Substitutions in a nanobody modelled against an ASCH domain protein

Target, an ASCH domain-containing protein from the Terrabacteria group: MFALNFYNELYGDALRKGRKSATIRLGDKSGKYQSGQLVWVTLGQRFGRRYKLFTAILDMVEVKPIRDLTPRDIQRENPEFRTKEEVITLLSRVYDRPISEDSLITIIYFSPVDEYGLDGI

Starting nanobody (VHH): QVQLVESGGGLVQAGGSLRLSCVVSGSIDDINRMGWYRQAPGKQRELVAAITSQGRTVYVDSVKGRFTISKDNAKKTVYLQMNSLKPEDTADYFCNLVIFGDGRQSVWGQGTQVTVSS

Here is the predicted structure of the unmutated complex.
């Protein structure tokens, strides 16, 4: 079972409630992530324990430059984000490198498969 | 507002076949995933099959090779073809949509009963 790993413990509530239902990864990751995959959504510290939040299906995987991100894409990555600049800032910090609107990303939409995840908490 | 209407359930002998249909009314532009779940008495509702917005299908192991999910976008309908039915397939079957909306939302149908007799 592949995993979709998250490292920010503050994402836990948003992930469980479906307010965060997409993740943006730097580069073309379409070789690793494909629509229809079953994955564990995991949360934990990079050098600590990790735990499974829920099982999900990857609903949509799309490769495009940051300039092509829609407002919906941005909101689903983080419900508090409104602009591409916020995404650029996040990715620059996460990957420790310069990021621009021309940078290629993979956006991955996912949703839980169990009834409790779909109905929220 | 999106509504789902299931049909096609019934009583069938083991080894038989049924085709479930789920007609979607309302806008379908935001649908992230369509699927079928089932619930037997005393059990949790479980995934049976799903089809993603990019056309990929997912099946639980217990139905692989026997069940086929498909959709007809023109008719706004999702289907579950169930072949080689077993008594353990007896359950209430629910259509489910996951939509993008203002957040991730799911919509459920009313359910259609499938009873497989030995």
């Amino acid at each position: 079972m592949f995993a979709l790993n998250f490292y920010n413990e503050l994402y836990g509530d948003a992930l469980r409630k479906g307010r965060k239902s997409a993740t943006i990864r730097l580069g073309d990751k379409s070789g690793k992530y494909q629509s229809g995959q079953l994955v564990w959504v995991t949360l934990g510290q990079r050098f600590g324990r990790r735990y499974k939040l829920f099982t999900a299906i990857l609903d949509m995987v799309e490769v495009k430059p940051i300039r092509d991100l829609t407002p919906r894409d941005i909101q689903r990555e983080n419900p508090e984000f409104r602009t591409k600049e916020e995404v650029i800032t996040l990715l620059s910090r996460v990957y420790d490198r310069p990021i621009s609107e021309d940078s290629l990303i993979t956006i991955i939409y996912f949703s839980p498969v169990d009834e409790y995840g779909l109905d929220g908490i | 507002q999106v509504q789902l209407v299931e049909s096609g359930g019934g009583l069938v002998q083991a080894g038989g076949s049924l085709r479930l249909s789920c007609v979607v009314s309302g806008s379908i532009d935001d649908i992230n995933r369509m699927g079928w779940y089932r619930q037997a008495p005393g059990k949790q509702r479980e995934l049976v099959a799903a089809i993603t917005s990019q056309g990929r299908t997912v099946y639980v192991d217990s139905v692989k090779g026997r069940f086929t999910i498909s959709k007809d976008n023109a008719k706004k309908t999702v289907y579950l073809q169930m072949n080689s039915l077993k008594p353990e397939d007896t359950a209430d079957y629910f259509c489910n949509l996951v939509i993008f909306g203002d957040g991730r939302q799911s919509v459920w149908g009313q359910g259609t009963q499938v009873t497989v007799s030995s």

The site centred on the target strands carrying I57 to V61 and Y109 to P112, bordered by S35 and the helical residues R72 and R76. The starting binder met it with all three CDR loops and several framework residues. Numbering runs sequentially along each chain, not by an antibody scheme. All structures and binding changes were computed, not measured. Each trial modified the best design so far, called the parent.

With D30→Q and R33→W in CDR1 and Q54→L in CDR2, the complex was predicted to weaken greatly in trial 1. No reliable pose emerged. In the parent, binder D30 and R33 formed salt bridges with target R72 and D59, respectively, and binder Q54 hydrogen-bonded to the backbone of target V61. The new side chains could reproduce none of these interactions, but their individual effects could not be separated.

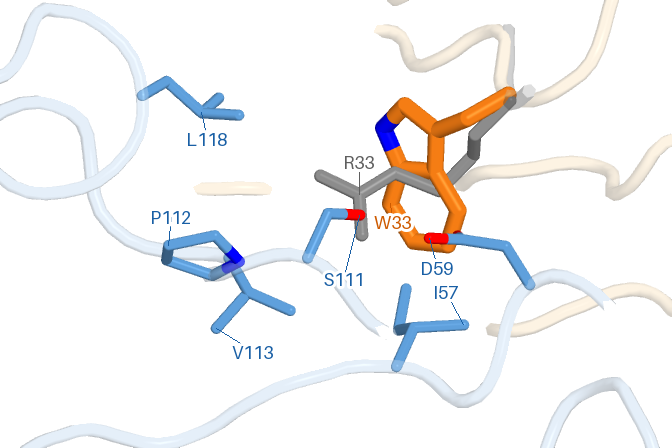
R33→W laid onto the parent's pose near target I57, D59 and S111, with the old side chain gray, the new one orange and target residues blue. Only one of the repeated predictions is pictured each time, with dashes for its possible hydrogen bonds; only those that persist from model to model count as bonds in the text.

In trial 2, T52→R in CDR2 scored far worse than the parent for predicted binding. The threonine had hydrogen-bonded to target S35 and rested against target D59, whereas the variant could not be placed with confidence. Arginine might have been expected to pair with the aspartate, but was probably too long for the space.

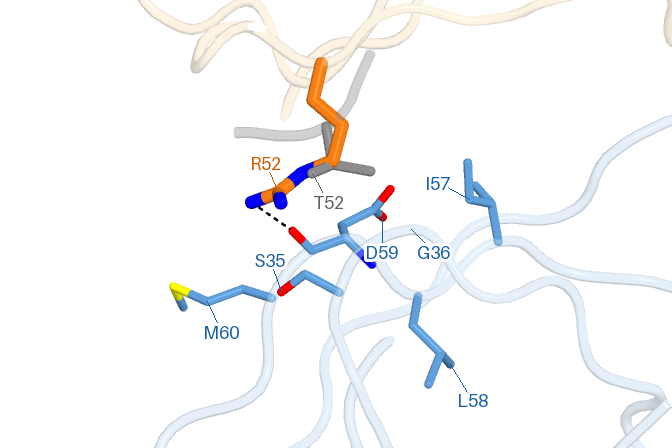
T52→R beside target S35, I57 and D59.

Trial 3 introduced R33→K, which raised the predicted affinity and was carried forward. Arginine had bridged to target D59 and bonded to both the side chain of target S111 and the nearby backbone. Lysine lay against target I57 and D59 and kept a hydrogen bond to S111. Binder N32 lost contact with D59, while binder I31 settled against target M60, R72 and Y109. The slimmer cation may have let CDR1 seat better, outweighing the lost salt bridge.

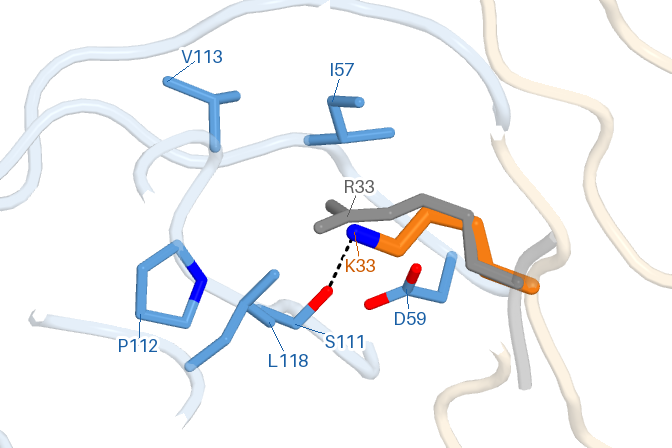
R33→K with target I57, D59 and S111.

The CDR3 variant F100→L, in trial 4, was predicted to bind more loosely. Phenylalanine had covered target S21, D59, Y109 and F110. Leucine kept D59, Y109 and a backbone bond to target R76, and reached target S111, but gave up S21 and F110. Binder K33 also lost its hold on D59 and S111. A branched aliphatic group apparently filled this surface less well than a flat ring.

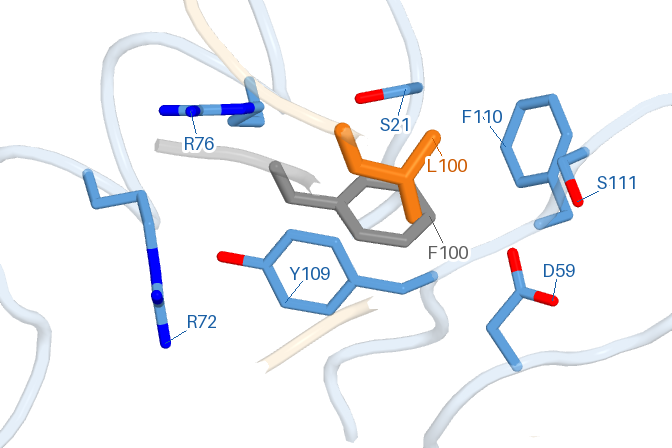
F100→L among target S21, D59, Y109 and F110.

Owing to K33→Y, the modelled complex weakened in trial 5. Tyrosine stayed against target I57, extended to target V113 and bonded to the backbone of target P112, but lacked lysine's charge and its hydrogen bond to target S111. The pose shifted: binder D29 gained salt bridges with target R72 and R76, while binder Y37, L47 and F100 each lost a packing contact. Accommodating the rigid ring seemed to cost more than the new pairings returned.

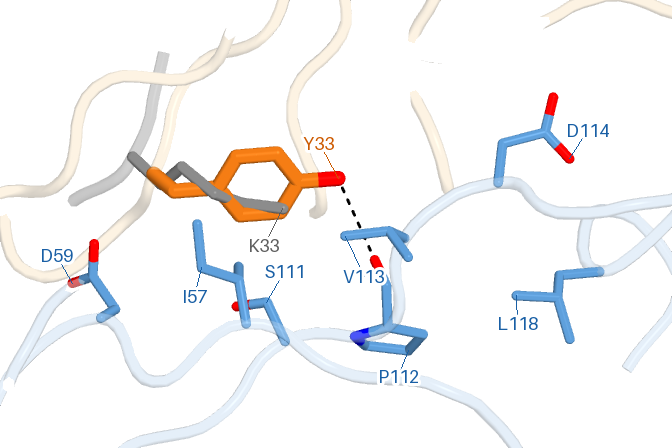
K33→Y near target I57, S111, P112 and V113.

Set against the parent in trial 6, R56→K in CDR2 gave better predicted binding and was retained. Both side chains were positively charged and both lay against target S35, so the contacts did not explain the gain.

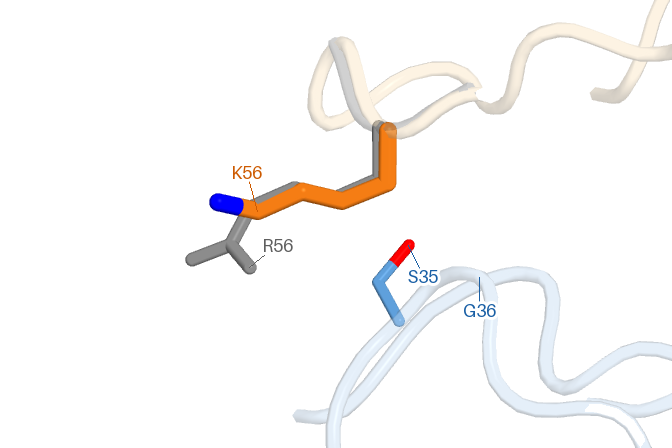
R56→K beside target S35 and G36.

Trial 7 tested K33→P, and the predicted affinity fell sharply. Lysine had touched target I57 and D59 and hydrogen-bonded to target S111 and the P112 backbone, but the variant had no credible pose. Proline offered neither reach nor a hydrogen-bond donor, and may also have distorted CDR1.

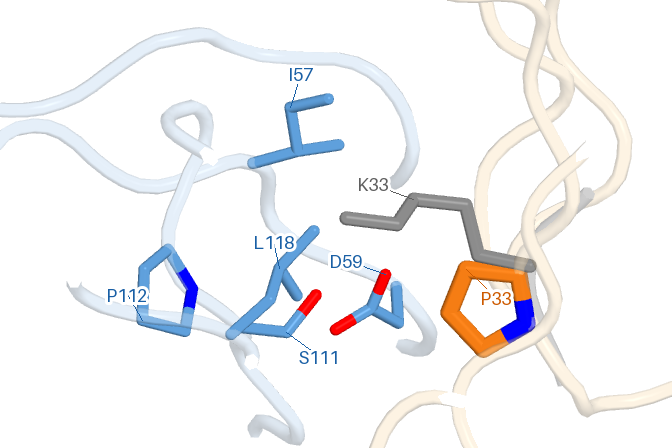
K33→P laid onto the parent's pose near target I57, D59 and S111.

For F100→R, in trial 8, the model predicted much looser binding and found no dependable arrangement. The ring that had covered target S21, D59, Y109 and F110 gave way to a flexible cation. This probably sacrificed packing and brought positive charge close to target R72 and R76.

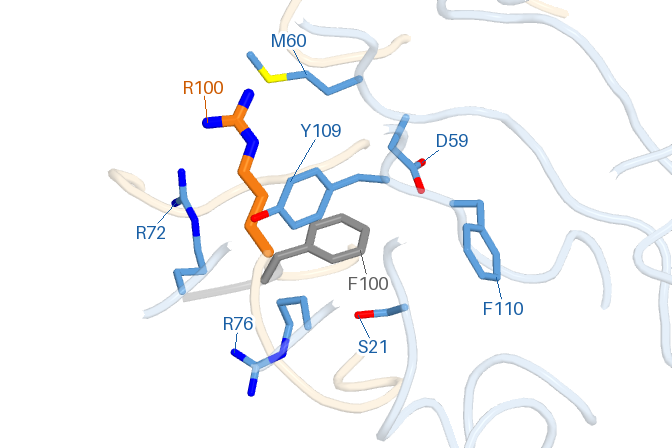
F100→R laid onto the parent's pose near target D59, R72, R76 and Y109.

As a result of V98→A in CDR3, the predicted complex became far weaker in trial 9. Valine had only grazed target S111 and L118, and alanine grazed S111 alone. However, binder K33 lost its contacts with target D59 and S111, and binder R45 stopped packing against target E115. The valine may therefore have mattered mainly as a support for the surrounding side chains.

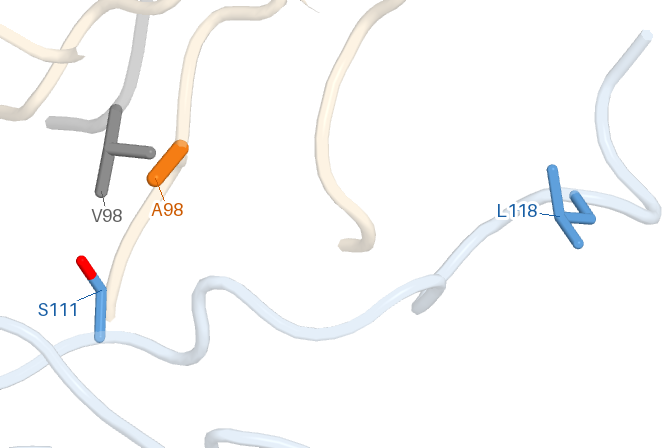
V98→A with target S111 and L118.

Trial 10 combined K56→R and T57→K in CDR2 with S106→N in CDR3, and predicted binding was far worse than the parent's. Binder residue 56 moved from target S35 to D59, and binder residue 57 made no stable contact in either form. The asparagine left target L118 and only brushed target D114. Binder K33 and Y37 lost hydrogen bonds as well. Reversing the gain of trial 6 plausibly contributed, but the loss could not be apportioned.

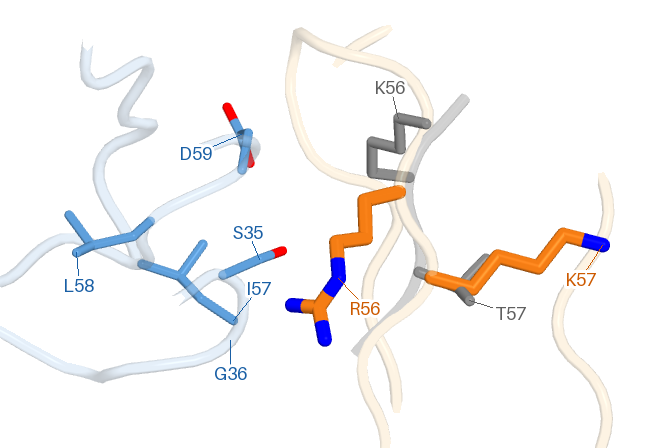
K56→R and T57→K near target S35, I57 and D59, with the old binder laid onto the new pose.

Trial 11 brought together D29→S in CDR1 with F100→Y and G103→S in CDR3. The predicted affinity rose, and all three were carried forward. Binder residues 29 and 103 only skimmed target R72 and R76, respectively, before and after. Tyrosine kept the ring's packing on target D59 and Y109, lost that on target S21 and F110, and added hydrogen bonds to D59, to the F110 backbone and, through its own backbone, to R72. Binder D102 and R104 gained hydrogen bonds, while binder S106 and W108 lost contacts with the target's C-terminal tail. The added hydroxyl was a plausible source of the gain, although no variant isolated it.

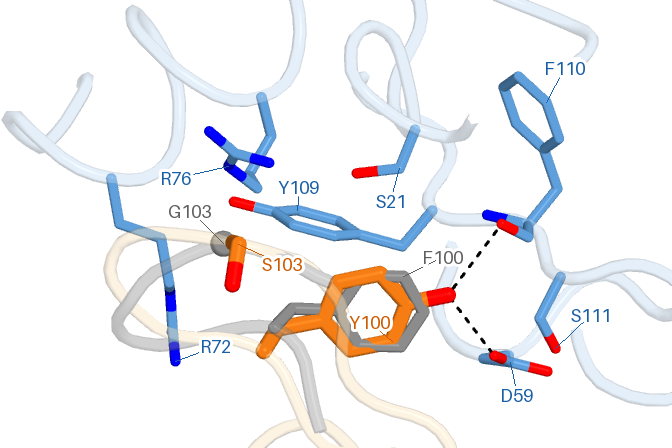
F100→Y and G103→S with target D59, R72, R76, Y109 and F110.

The variant carrying T52→L, K56→R and Y100→W, in trial 12, was predicted to bind far more loosely. Leucine exchanged threonine's contacts with target S35 and D59 for packing on target I57, while arginine added a hydrogen bond to S35. Tryptophan lost all of tyrosine's contacts and rested on target S21 instead. The pose shifted, pulling binder D30 and I31 off target R72. All three side chains were larger, so crowding at any of them could have contributed.

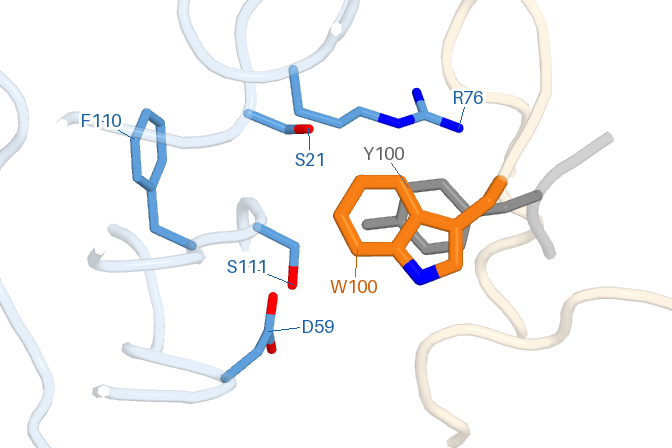
Y100→W near target S21, D59 and F110, with the old binder laid onto the new pose.

With Y100→W alone, in trial 13, the modelled complex again weakened greatly. The indole kept contact with target Y109 but lost the hydrogen bonds to target D59, R72 and F110, and binder R104 lost its own bond to F110. This substitution was thus sufficient for a large loss. Aromatic character was apparently not enough when the ring system was too broad for the site.

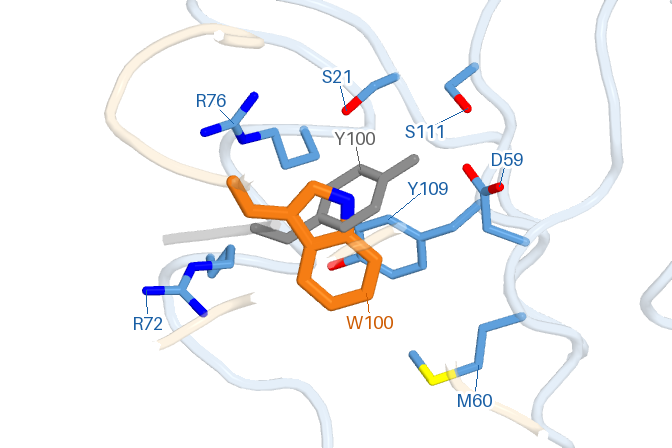
Y100→W among target D59, R72 and Y109.

In trial 14, I31→L in CDR1 compared unfavorably with the parent in predicted binding. Both isomers lay against target M60, R72 and Y109. Binder Y100 lost its backbone bond to R72, though it gained contact with target S21, and binder R104 gained contacts with target G18. Isoleucine's branching may have fitted better, but the contacts offered no clear explanation.

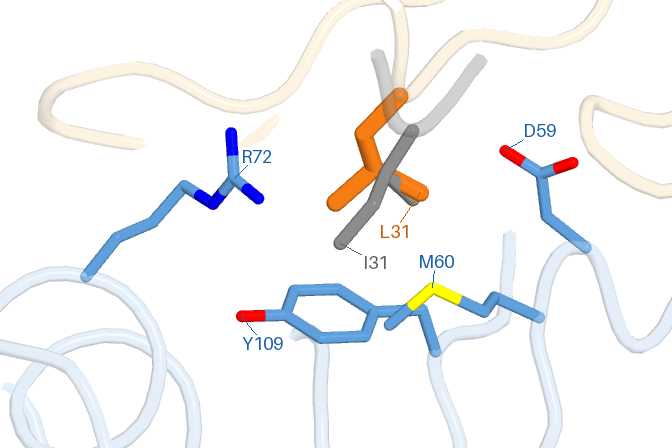
I31→L against target M60, R72 and Y109.

Trial 15 examined Y100→D, which lowered the predicted affinity steeply. The model could not settle on a pose. Aspartate removed the ring that had lain on target Y109 and would have placed a negative charge near target D59, probably turning a hydrogen bond into repulsion.

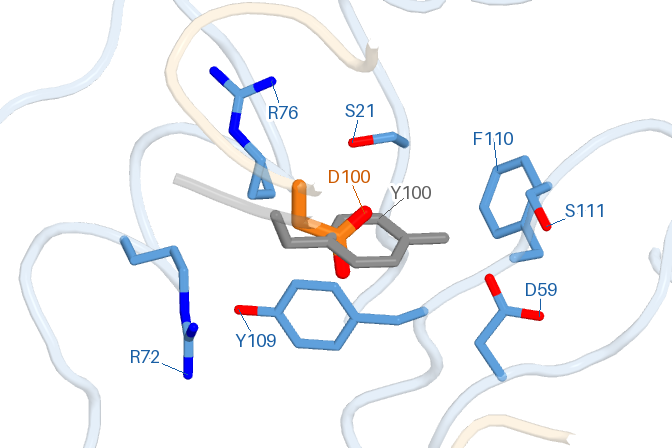
Y100→D laid onto the parent's pose near target D59, Y109 and F110.

With D102→L in CDR3, in trial 16, the binder was predicted to hold the target about as tightly as the parent, which was kept. Both residues bonded to target R76 through their backbone, which likely explained why an acidic and a hydrophobic side chain served similarly.

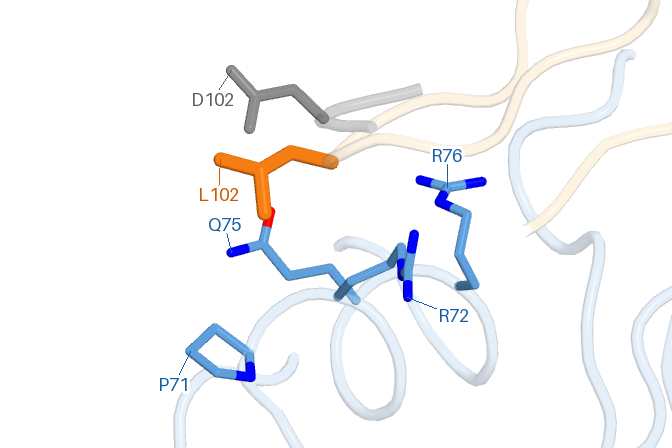
D102→L beside target R72, Q75 and R76.

After S103→E in CDR3, in trial 17, the predicted complex was essentially as strong as before, and the parent was retained. Glutamate, like serine, made only glancing contact with target R76. No salt bridge formed, suggesting that the position was too peripheral to exploit the opposite charge.

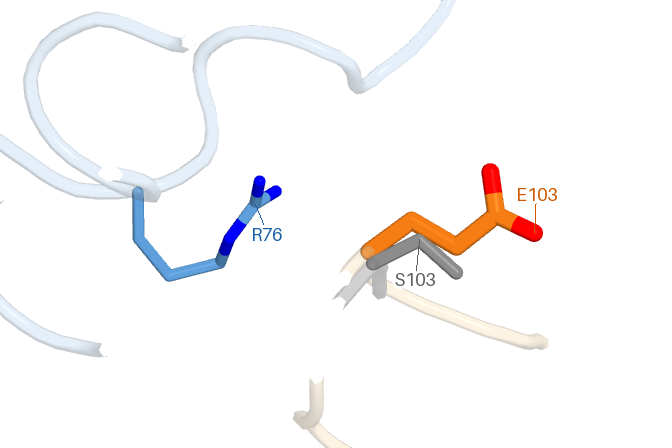
S103→E near target R76.

The best design was that of trial 11, carrying D29→S, R33→K, R56→K, F100→Y and G103→S. Its interface was modelled with confidence, and its predicted binding was far better than that of the starting nanobody.

Final sequence: QVQLVESGGGLVQAGGSLRLSCVVSGSISDINKMGWYRQAPGKQRELVAAITSQGKTVYVDSVKGRFTISKDNAKKTVYLQMNSLKPEDTADYFCNLVIYGDSRQSVWGQGTQVTVSS

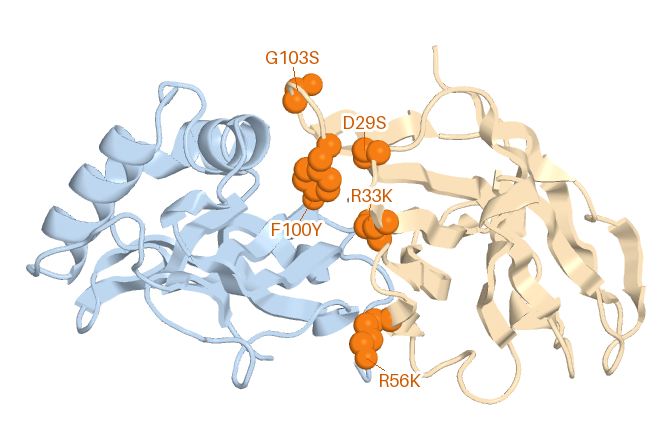
The whole final complex, with the target pale blue, the binder pale orange and the side chains that differ from the start as orange spheres.

Overall, the predictions favored a close fit around target D59, Y109 and S111. Binder position 33 did best with lysine, slender and able to hydrogen-bond to S111. Binder position 100 needed a single aromatic ring over D59 and Y109, with tyrosine in the best design. Elsewhere on the binder, the model preferred isoleucine at 31 against target M60, R72 and Y109, compact threonine at 52 and lysine at 56 beside target S35, and valine at 98. Binder D30 and Q54 supplied a salt bridge and hydrogen bonds but were never tested singly, while positions 102 and 103 tolerated the replacements tried. The predictions argued against a ring or proline at binder position 33, a long side chain at 52, truncation at 98, and leucine, tryptophan or either charge at 100.